Editing a minibinder against a Clostridioides EAL domain-containing protein

The target, an EAL domain-containing protein from unclassified Clostridioides (possibly just one domain of it): MKNKVYSLEMMWELKASINDNFQRFSLRFQPQVDTQSHKIIGVEALLRWTNQKGEAISPLEFIPILEENDMINDVGAWVLRMALRTCGDWIDYNPLFTVSVNISAVQILEETFIEDVIKIISEENFPQ

The starting design, a 63-residue minibinder: SLFEAVKARAAEASARYAEWLVEEGHLPPDSPLLDRALVFTVEEEIDGGTSTVSLIMPKLRLR

The two are predicted to dock like this:
């Protein structure tokens, strides 16, 4: 009973965040460094979420809820778009600099995944 | 299997994006960047068959 009630409350808060323009979702960026040259070669975007009390909730807790309740595709699209947009000003033309994001298996298996990913990347990398 | 399905989907996505880049004229068909434009790392956890997927994308801007 307690775990079920807790999961339902968190699910409603996650849904509210998504519907409120992804409020309380954020990305942290971890630099990726080449161990030989000691140069930054890319960044990894790490998804973060805080509840309404301001508590940081582990992705290990909230991501399964997103997957089970058909919210992972919306959040995943937001992550990809925000990561590319945030890192856009860091990158002059450098084809070897990478932006890495984590994608759920549920997300990648969705019927529209490939179309959605290409659309997002093309819009962010080649804005009109 | 789930792992194999994820791997196949990832490979399809990478190939489709590379094709899109060539079709739109963003990269020539022989560009070495096509292999690195959209890269998936797919891992299978031994104890559960759970897959972790990481996407690595070089950002390309044309000036």
């Amino acid at each position: 009973m307690k775990n079920k009630v807790y999961s339902l409350e968190m699910m409603w808060e996650l849904k509210a965040s998504i519907n409120d323009n992804f409020q309380r979702f954020s990305l942290r960026f971890q630099p990726q460094v080449d161990t030989q040259s000691h140069k930054i070669i890319g960044v990894e975007a790490l998804l973060r979420w805080t509840n309404q009390k301001g508590e940081a909730i582990s992705p290990l807790e909230f991501i399964p809820i997103l997957e089970e309740n058909d919210m992972i595709n919306d959040v995943g699209a937001w992550v990809l778009r925000m990561a590319l947009r945030t890192c856009g000003d860091w990158i002059d033309y450098n084809p070897l600099f990478t932006v890495s994001v984590n994608i759920s298996a549920v997300q990648i298996l969705e019927e529209t995944f490939i179309e959605d990913v290409i659309k997002i990347i093309s819009e962010e990398n080649f804005p009109q | 299997s789930l792992f194999e399905a994820v791997k196949a989907r990832a490979a399809e996505a990478s190939a489709r994006y590379a094709e899109w880049l060539v079709e739109e004229g963003h990269l020539p068909p022989d560009s070495p960047l096509l292999d690195r434009a959209l890269v998936f790392t797919v891992e299978e956890e031994i104890d559960g068959g759970t897959s972790t997927v990481s996407l690595i994308m070089p950002k390309l801007r044309l000036r």

The site is a largely hydrophobic surface of helices beside an exposed strand. The binder's first helix lies across target Ile108, Ile114, Ile118 and Phe126, while its second strand pairs with the target backbone from Val99 to Ile103. All structures and changes in binding here are computed rather than measured. Each step edits the best design so far, called the parent.

1. Q: Binder Ile56 rests on target Thr98, and binder Leu60 grazes target Pro95, Asn125 and Phe126. Is p.Ile56Val + p.Leu60Val predicted to gain or lose affinity?

A: Neither, so the parent stays. Val56 still meets target Thr98, and Val60 brushes target Phe126. The trimmed carbons probably contribute little in this pose.

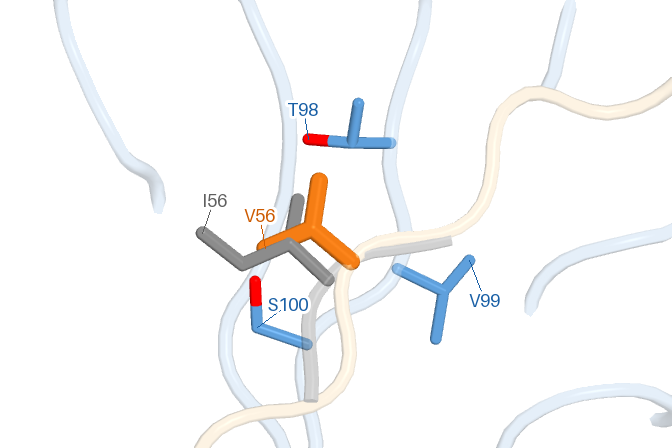
The p.Ile56Val edit beside target Thr98, Val99 and Ser100, with the old side chain gray, the new one orange and target residues blue. The close-ups each come from a single predicted structure, whose polar contacts are dashed; the text counts only contacts that most of the models share.

2. Q: In the binder's helix, Val6 sits against target Ala105, Ile108 and Leu109. What is the net effect of p.Val6Ala on predicted binding?

A: A net loss, and the edit is dropped. Ala6 hardly reaches the patch, the pose moves, and the strand trades hydrogen bonds for new ones. Valine's branched side chain probably helps seat the helix.

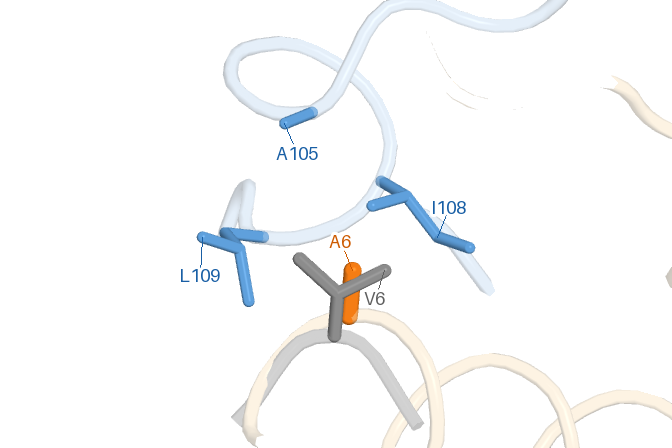
The p.Val6Ala edit with target Ala105, Ile108 and Leu109.

3. Q: Binder Trp20, in the helix, covers target Ile118, Ser122 and Phe126. Binder Lys59, in the strand, hydrogen-bonds to the target's Leu84 backbone and touches its Gly88, Ile91 and Asn125. How does modelled binding shift, if at all, with p.Trp20His + p.Lys59Val?

A: It shifts upward, giving a new parent. His20 keeps target Ile118 and hydrogen-bonds to Ser122. Val59 contacts target Ile91 and Phe97 and makes backbone hydrogen bonds with Asn94 and Phe97. Valine's preference for strands may help extend the pairing, though neither edit is tested alone.

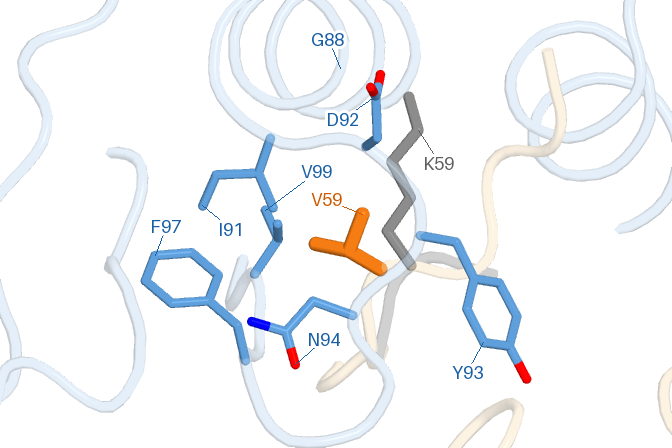
The p.Lys59Val edit with target Gly88, Ile91, Asn94 and Phe97.

4. Q: Binder Ala13 faces target Ile114 from the helix, and the binder's last residue, Arg63, forms a salt bridge with target Asp92. Is p.Ala13Lys + p.Arg63Tyr expected to gain or lose affinity?

A: It loses heavily, and the parent stands. Lys13 presses against target Ile108, Phe113 and Ile114, while Tyr63 finds no lasting partner. Binder Arg9 loses its hydrogen bonds to the target backbone at Ile108 and Glu110, suggesting that a long, charged lysine crowds it out.

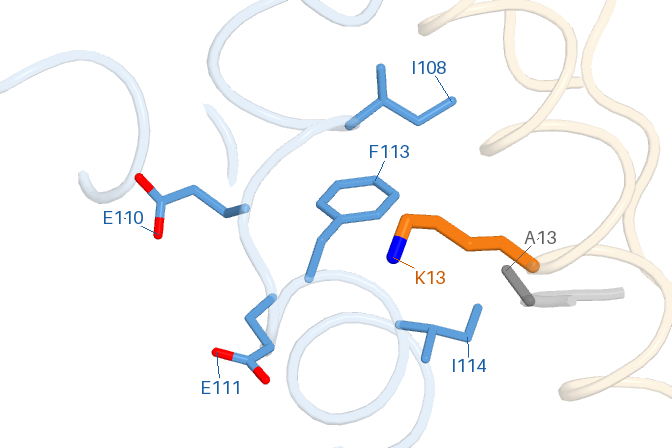
The p.Ala13Lys edit with target Ile108, Phe113 and Ile114.

5. Q: Leu38, on the binder's first strand, touches target Ile121 in the starting design. What is the computed net effect of p.Leu38Tyr on binding?

A: A large net loss, so leucine stays. Tyr38 touches target Ile121 and adds a hydrogen bond to Asn125, but binder Phe40 comes off target Ile108. The bulkier ring may disturb neighboring packing at a cost the new bond cannot repay.

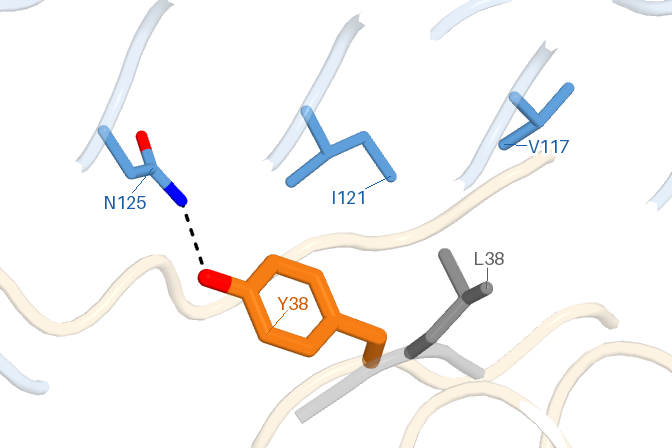
The p.Leu38Tyr edit with target Val117, Ile121 and Asn125.

6. Q: Along the binder's helix, Ala5 skims target Leu109 and Glu12 leans on target Ile114. Does predicted binding shift with p.Ala5Phe + p.Glu12Phe?

A: It shifts downward, and neither edit is kept. Each ring lies against the same target residue as its predecessor. However, binder Val6 leaves target Ala105 and Leu109, and binder Arg9 loses its hydrogen bond to target Glu111. The added bulk seems to displace existing contacts.

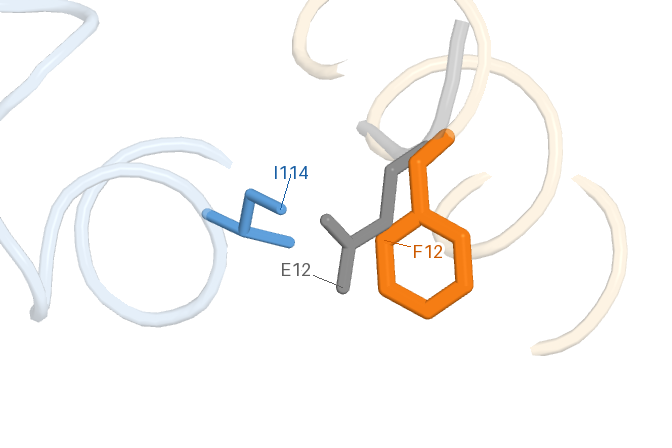
The p.Glu12Phe edit with target Ile114.

7. Q: Binder Leu21, in the helix, contacts target Phe126, and binder Arg63 pairs with target Asp92. Does p.Leu21Ala + p.Arg63Val gain or lose modelled affinity?

A: It loses affinity in the model, leaving the parent in place. Neither new residue holds a steady contact. Alanine is probably too short to reach the ring, and valine cannot form a salt bridge. Either could contribute.

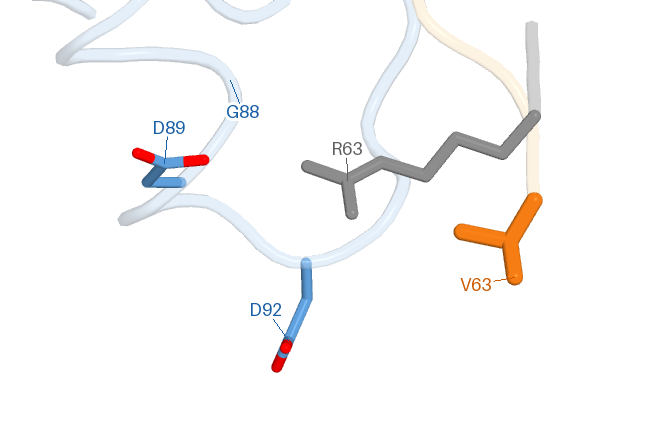
The p.Arg63Val edit with target Gly88, Asp89 and Asp92.

8. Q: Leu2, at the start of the binder's helix, only just reaches target Leu109. What net effect on binding is predicted for p.Leu2Phe?

A: Essentially none, and the edit is set aside. Phe2 settles on target Ala105 and Leu109 while binder Val6 gives up target Ala105, so one contact may simply replace another.

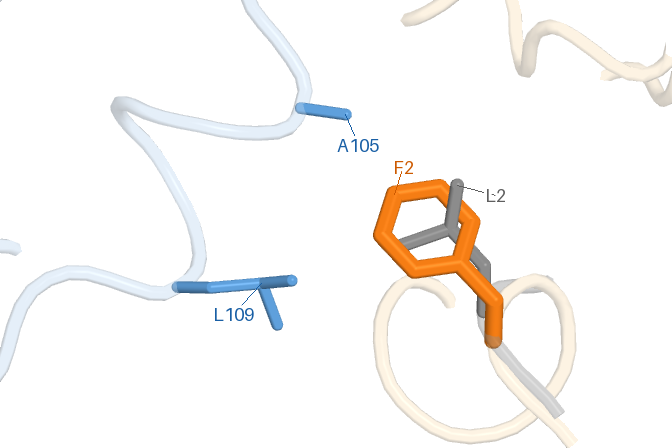
The p.Leu2Phe edit with target Ala105 and Leu109.

9. Q: Binder Leu55, in the second strand, pairs with the backbone of target Val101 and touches both Val101 and Ile103. Binder Arg63 bridges to target Asp92. How does computed binding shift, if at all, with p.Leu55Gln + p.Arg63Tyr?

A: It doesn't shift appreciably, and the parent remains. Gln55 keeps only target Ile103, and Tyr63 grazes target Phe126 with the salt bridge gone. The contacts don't explain why these losses are tolerated. Since Tyr63 is shared with step 4, Lys13 becomes the likelier cause of that large drop.

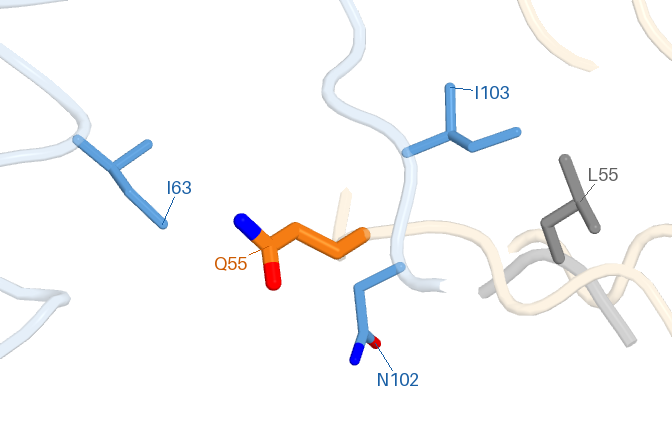
The p.Leu55Gln edit with target Asn102 and Ile103, the old binder overlaid on the new pose.

10. Q: Binder Leu55 again starts against target Val101 and Ile103. Is p.Leu55Ile predicted to gain or lose affinity?

A: It gains, and becomes the parent. The strand slides along the target: Ile55 takes over from binder Val53 in backbone pairing with target Ile103, and binder Met57 now pairs with target Val101. Ile55 nestles against target Ile103, Ala105 and Ile108. Isoleucine is beta-branched, meaning that it forks next to the backbone, which suits strands and may favor this alignment.

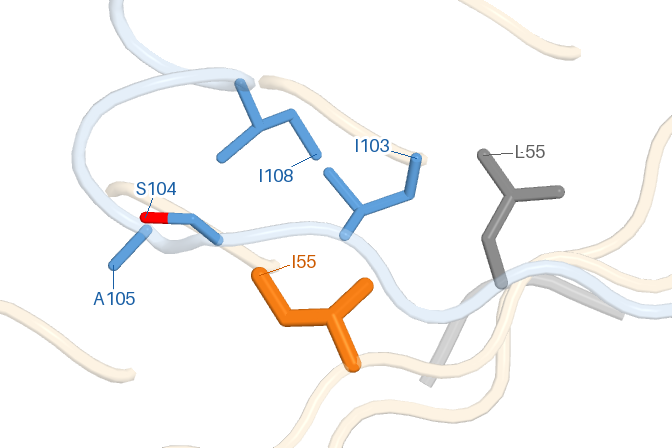
The p.Leu55Ile edit with target Ile103, Ala105 and Ile108, the old binder overlaid on the new pose.

11. Q: In the binder's strand, Pro58 skims target Thr98, Val99 and Ser100. In the following loop, binder Arg61 touches target Leu84 and Ile91 and hydrogen-bonds to target Leu84, Phe97, Glu124 and Asn125. What is the net effect of p.Pro58Arg + p.Arg61Leu on modelled binding?

A: A net gain, and both edits carry forward. Arg58 lies on target Thr98. Leu61 keeps the backbone pairing with target Phe97 and fits among Gly88, Ile91, Phe97 and Val99. Leucine plausibly suits this nonpolar pocket better than a charge does, and removing proline may relax the strand, but their shares cannot be separated.

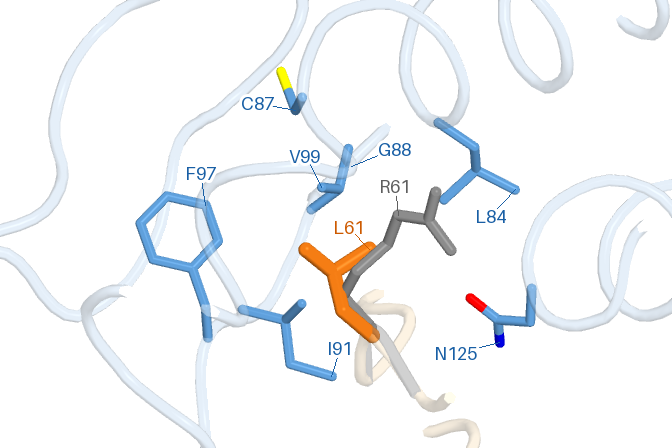
The p.Arg61Leu edit with target Gly88, Ile91, Phe97 and Val99.

12. Q: Binder Ile55 meets target Ile103, Ala105 and Ile108. Binder Leu60 now touches target Leu96, and its backbone hydrogen-bonds to target Asn125. How is binding expected to shift, if at all, with p.Ile55Phe + p.Leu60Met?

A: Downward, so both are discarded. Met60 reproduces leucine's contacts. Phe55 retains the backbone pairing but packs only against target Ile108, which binder Phe40 loses. The ring may fit this space poorly, although methionine could also play a part.

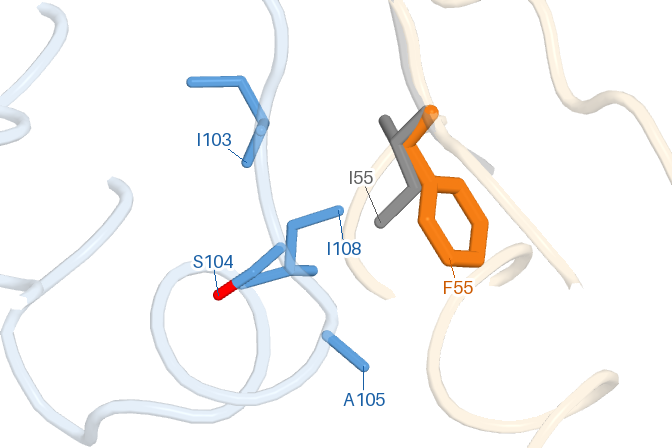
The p.Ile55Phe edit with target Ile103, Ala105 and Ile108.

13. Q: Binder Phe40, on the first strand, lies against target Ile108 and Phe113. Binder Leu62, in the tail, touches target Asn125 and Phe126, with a backbone hydrogen bond to the former. Does p.Phe40Gln + p.Leu62Glu gain or lose predicted affinity?

A: It loses a great deal, and the parent is retained. Gln40 has no stable contact, and Glu62 keeps only target Phe126. Binder Tyr17 also lets go of target Ile118 and Asn125. Polar side chains probably serve these mostly nonpolar patches badly, though neither edit is isolated.

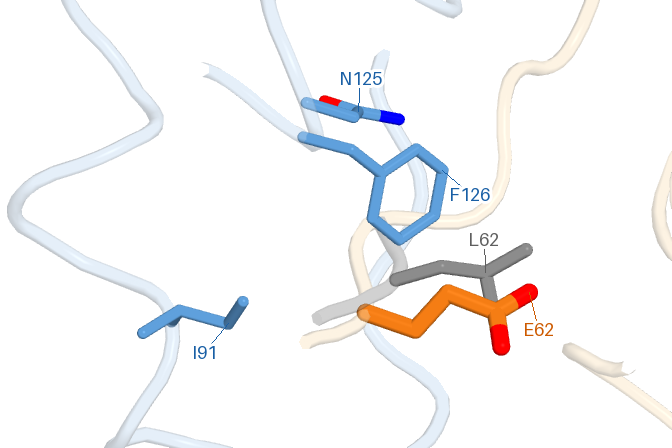
The p.Leu62Glu edit with target Ile91, Asn125 and Phe126.

14. Q: Arg36, in a binder loop, rests on target Leu96. What net effect does p.Arg36Lys have on computed binding?

A: No clear effect, so arginine stays. Lys36 makes no lasting contact, while binder Leu61 picks up target Trp90. The lost contact may be minor, or offset by the new one.

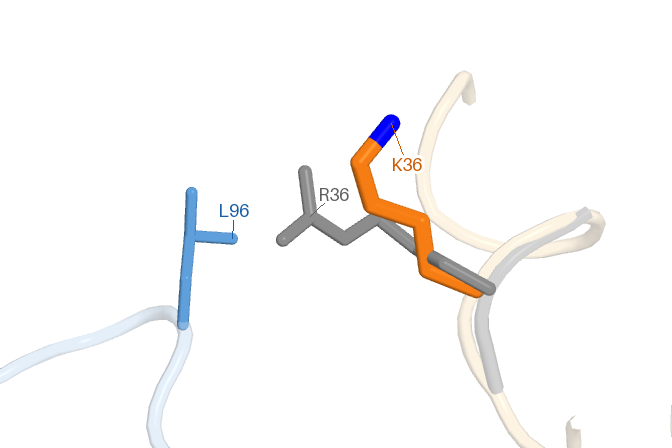
The p.Arg36Lys edit with target Leu96.

15. Q: Binder His20 touches target Ile118 and hydrogen-bonds to target Ser122. Does modelled binding shift with p.His20Phe?

A: It stays about level, and histidine is kept. Phe20 covers both target residues without the hydrogen bond, suggesting that a ring is enough here. That hints, without proof, that Val59 matters more in step 3.

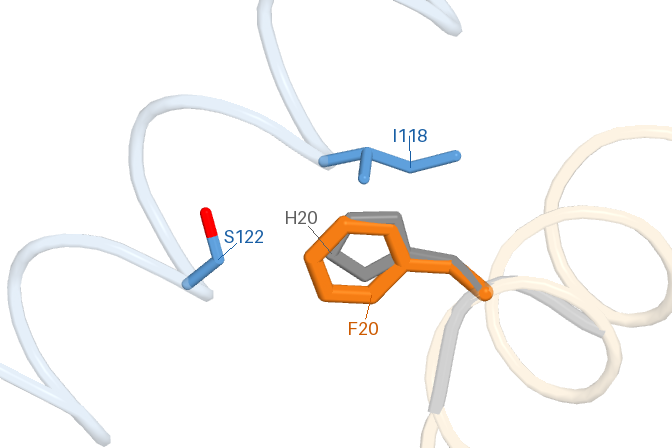
The p.His20Phe edit with target Ile118 and Ser122.

16. Q: Binder Ile55 contacts target Ile103, Ala105 and Ile108, while binder Arg63 touches target Ile91 and bridges to Asp92. Is p.Ile55Val + p.Arg63Lys expected to gain or lose affinity?

A: Neither, and the parent holds. Val55 keeps its backbone pairing and packing with target Ile103 but loses Ala105 and Ile108, and Lys63 preserves arginine's contacts. Conserving beta-branching and charge probably makes these mild substitutions.

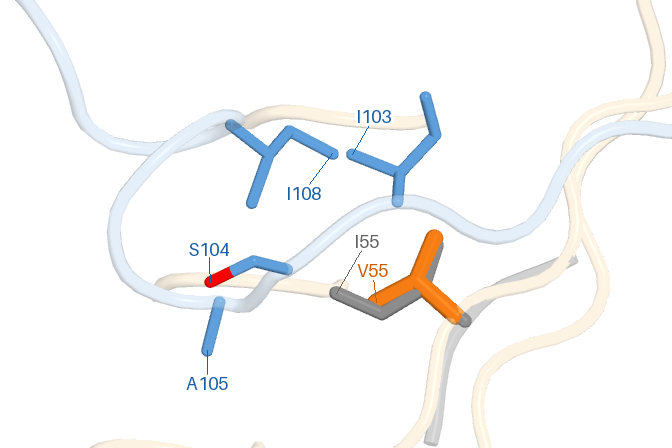
The p.Ile55Val edit with target Ile103, Ala105 and Ile108.

The best design comes from step 11 and carries p.Trp20His + p.Leu55Ile + p.Pro58Arg + p.Lys59Val + p.Arg61Leu. It is predicted to bind far better than the start, with a confidently modelled interface.

Its sequence: SLFEAVKARAAEASARYAEHLVEEGHLPPDSPLLDRALVFTVEEEIDGGTSTVSIIMRVLLLR

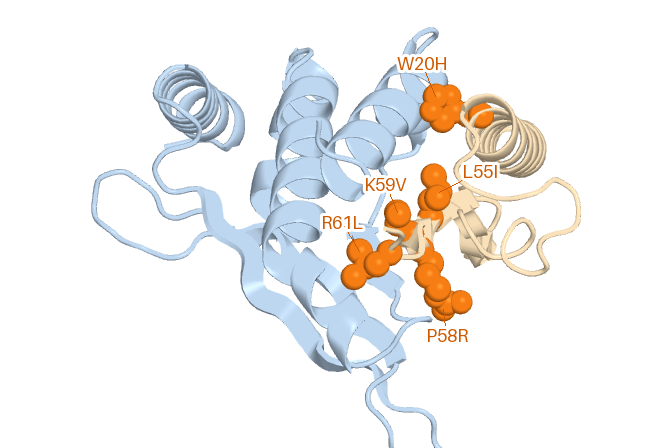
The final complex, with the target pale blue, the binder pale orange and side chains that differ from the start as orange spheres.

Against this target, the predictions favor a binder strand paired with the target backbone from Phe97 to Ile103, presenting nonpolar side chains at alternate positions: Ile55, Met57, Val59 and Leu61. Binder position 55 does best with beta-branched isoleucine or valine. The gains involving Val59 and Leu61 come with companion edits, one of which removes a proline from the strand.

On the binder's helix, they favor valine at 6, an Arg9 free to hydrogen-bond to the target backbone, a small residue at 13 and a ring at 20. Binder Tyr17, Leu21, Phe40 and Leu62 cover further hydrophobic surface and appear worth keeping. Arginine or lysine at 63 pairs with target Asp92, though that bridge seems dispensable.

The changes to avoid, judging partly from paired edits, are shrinking binder positions 6 or 21, adding bulk at 13 or 38, placing phenylalanine at 55 or at both 5 and 12, and making 40 and 62 polar together. A new contact tends to bring no predicted benefit when it displaces those the binder's neighboring residues already make along the helix or through Phe40.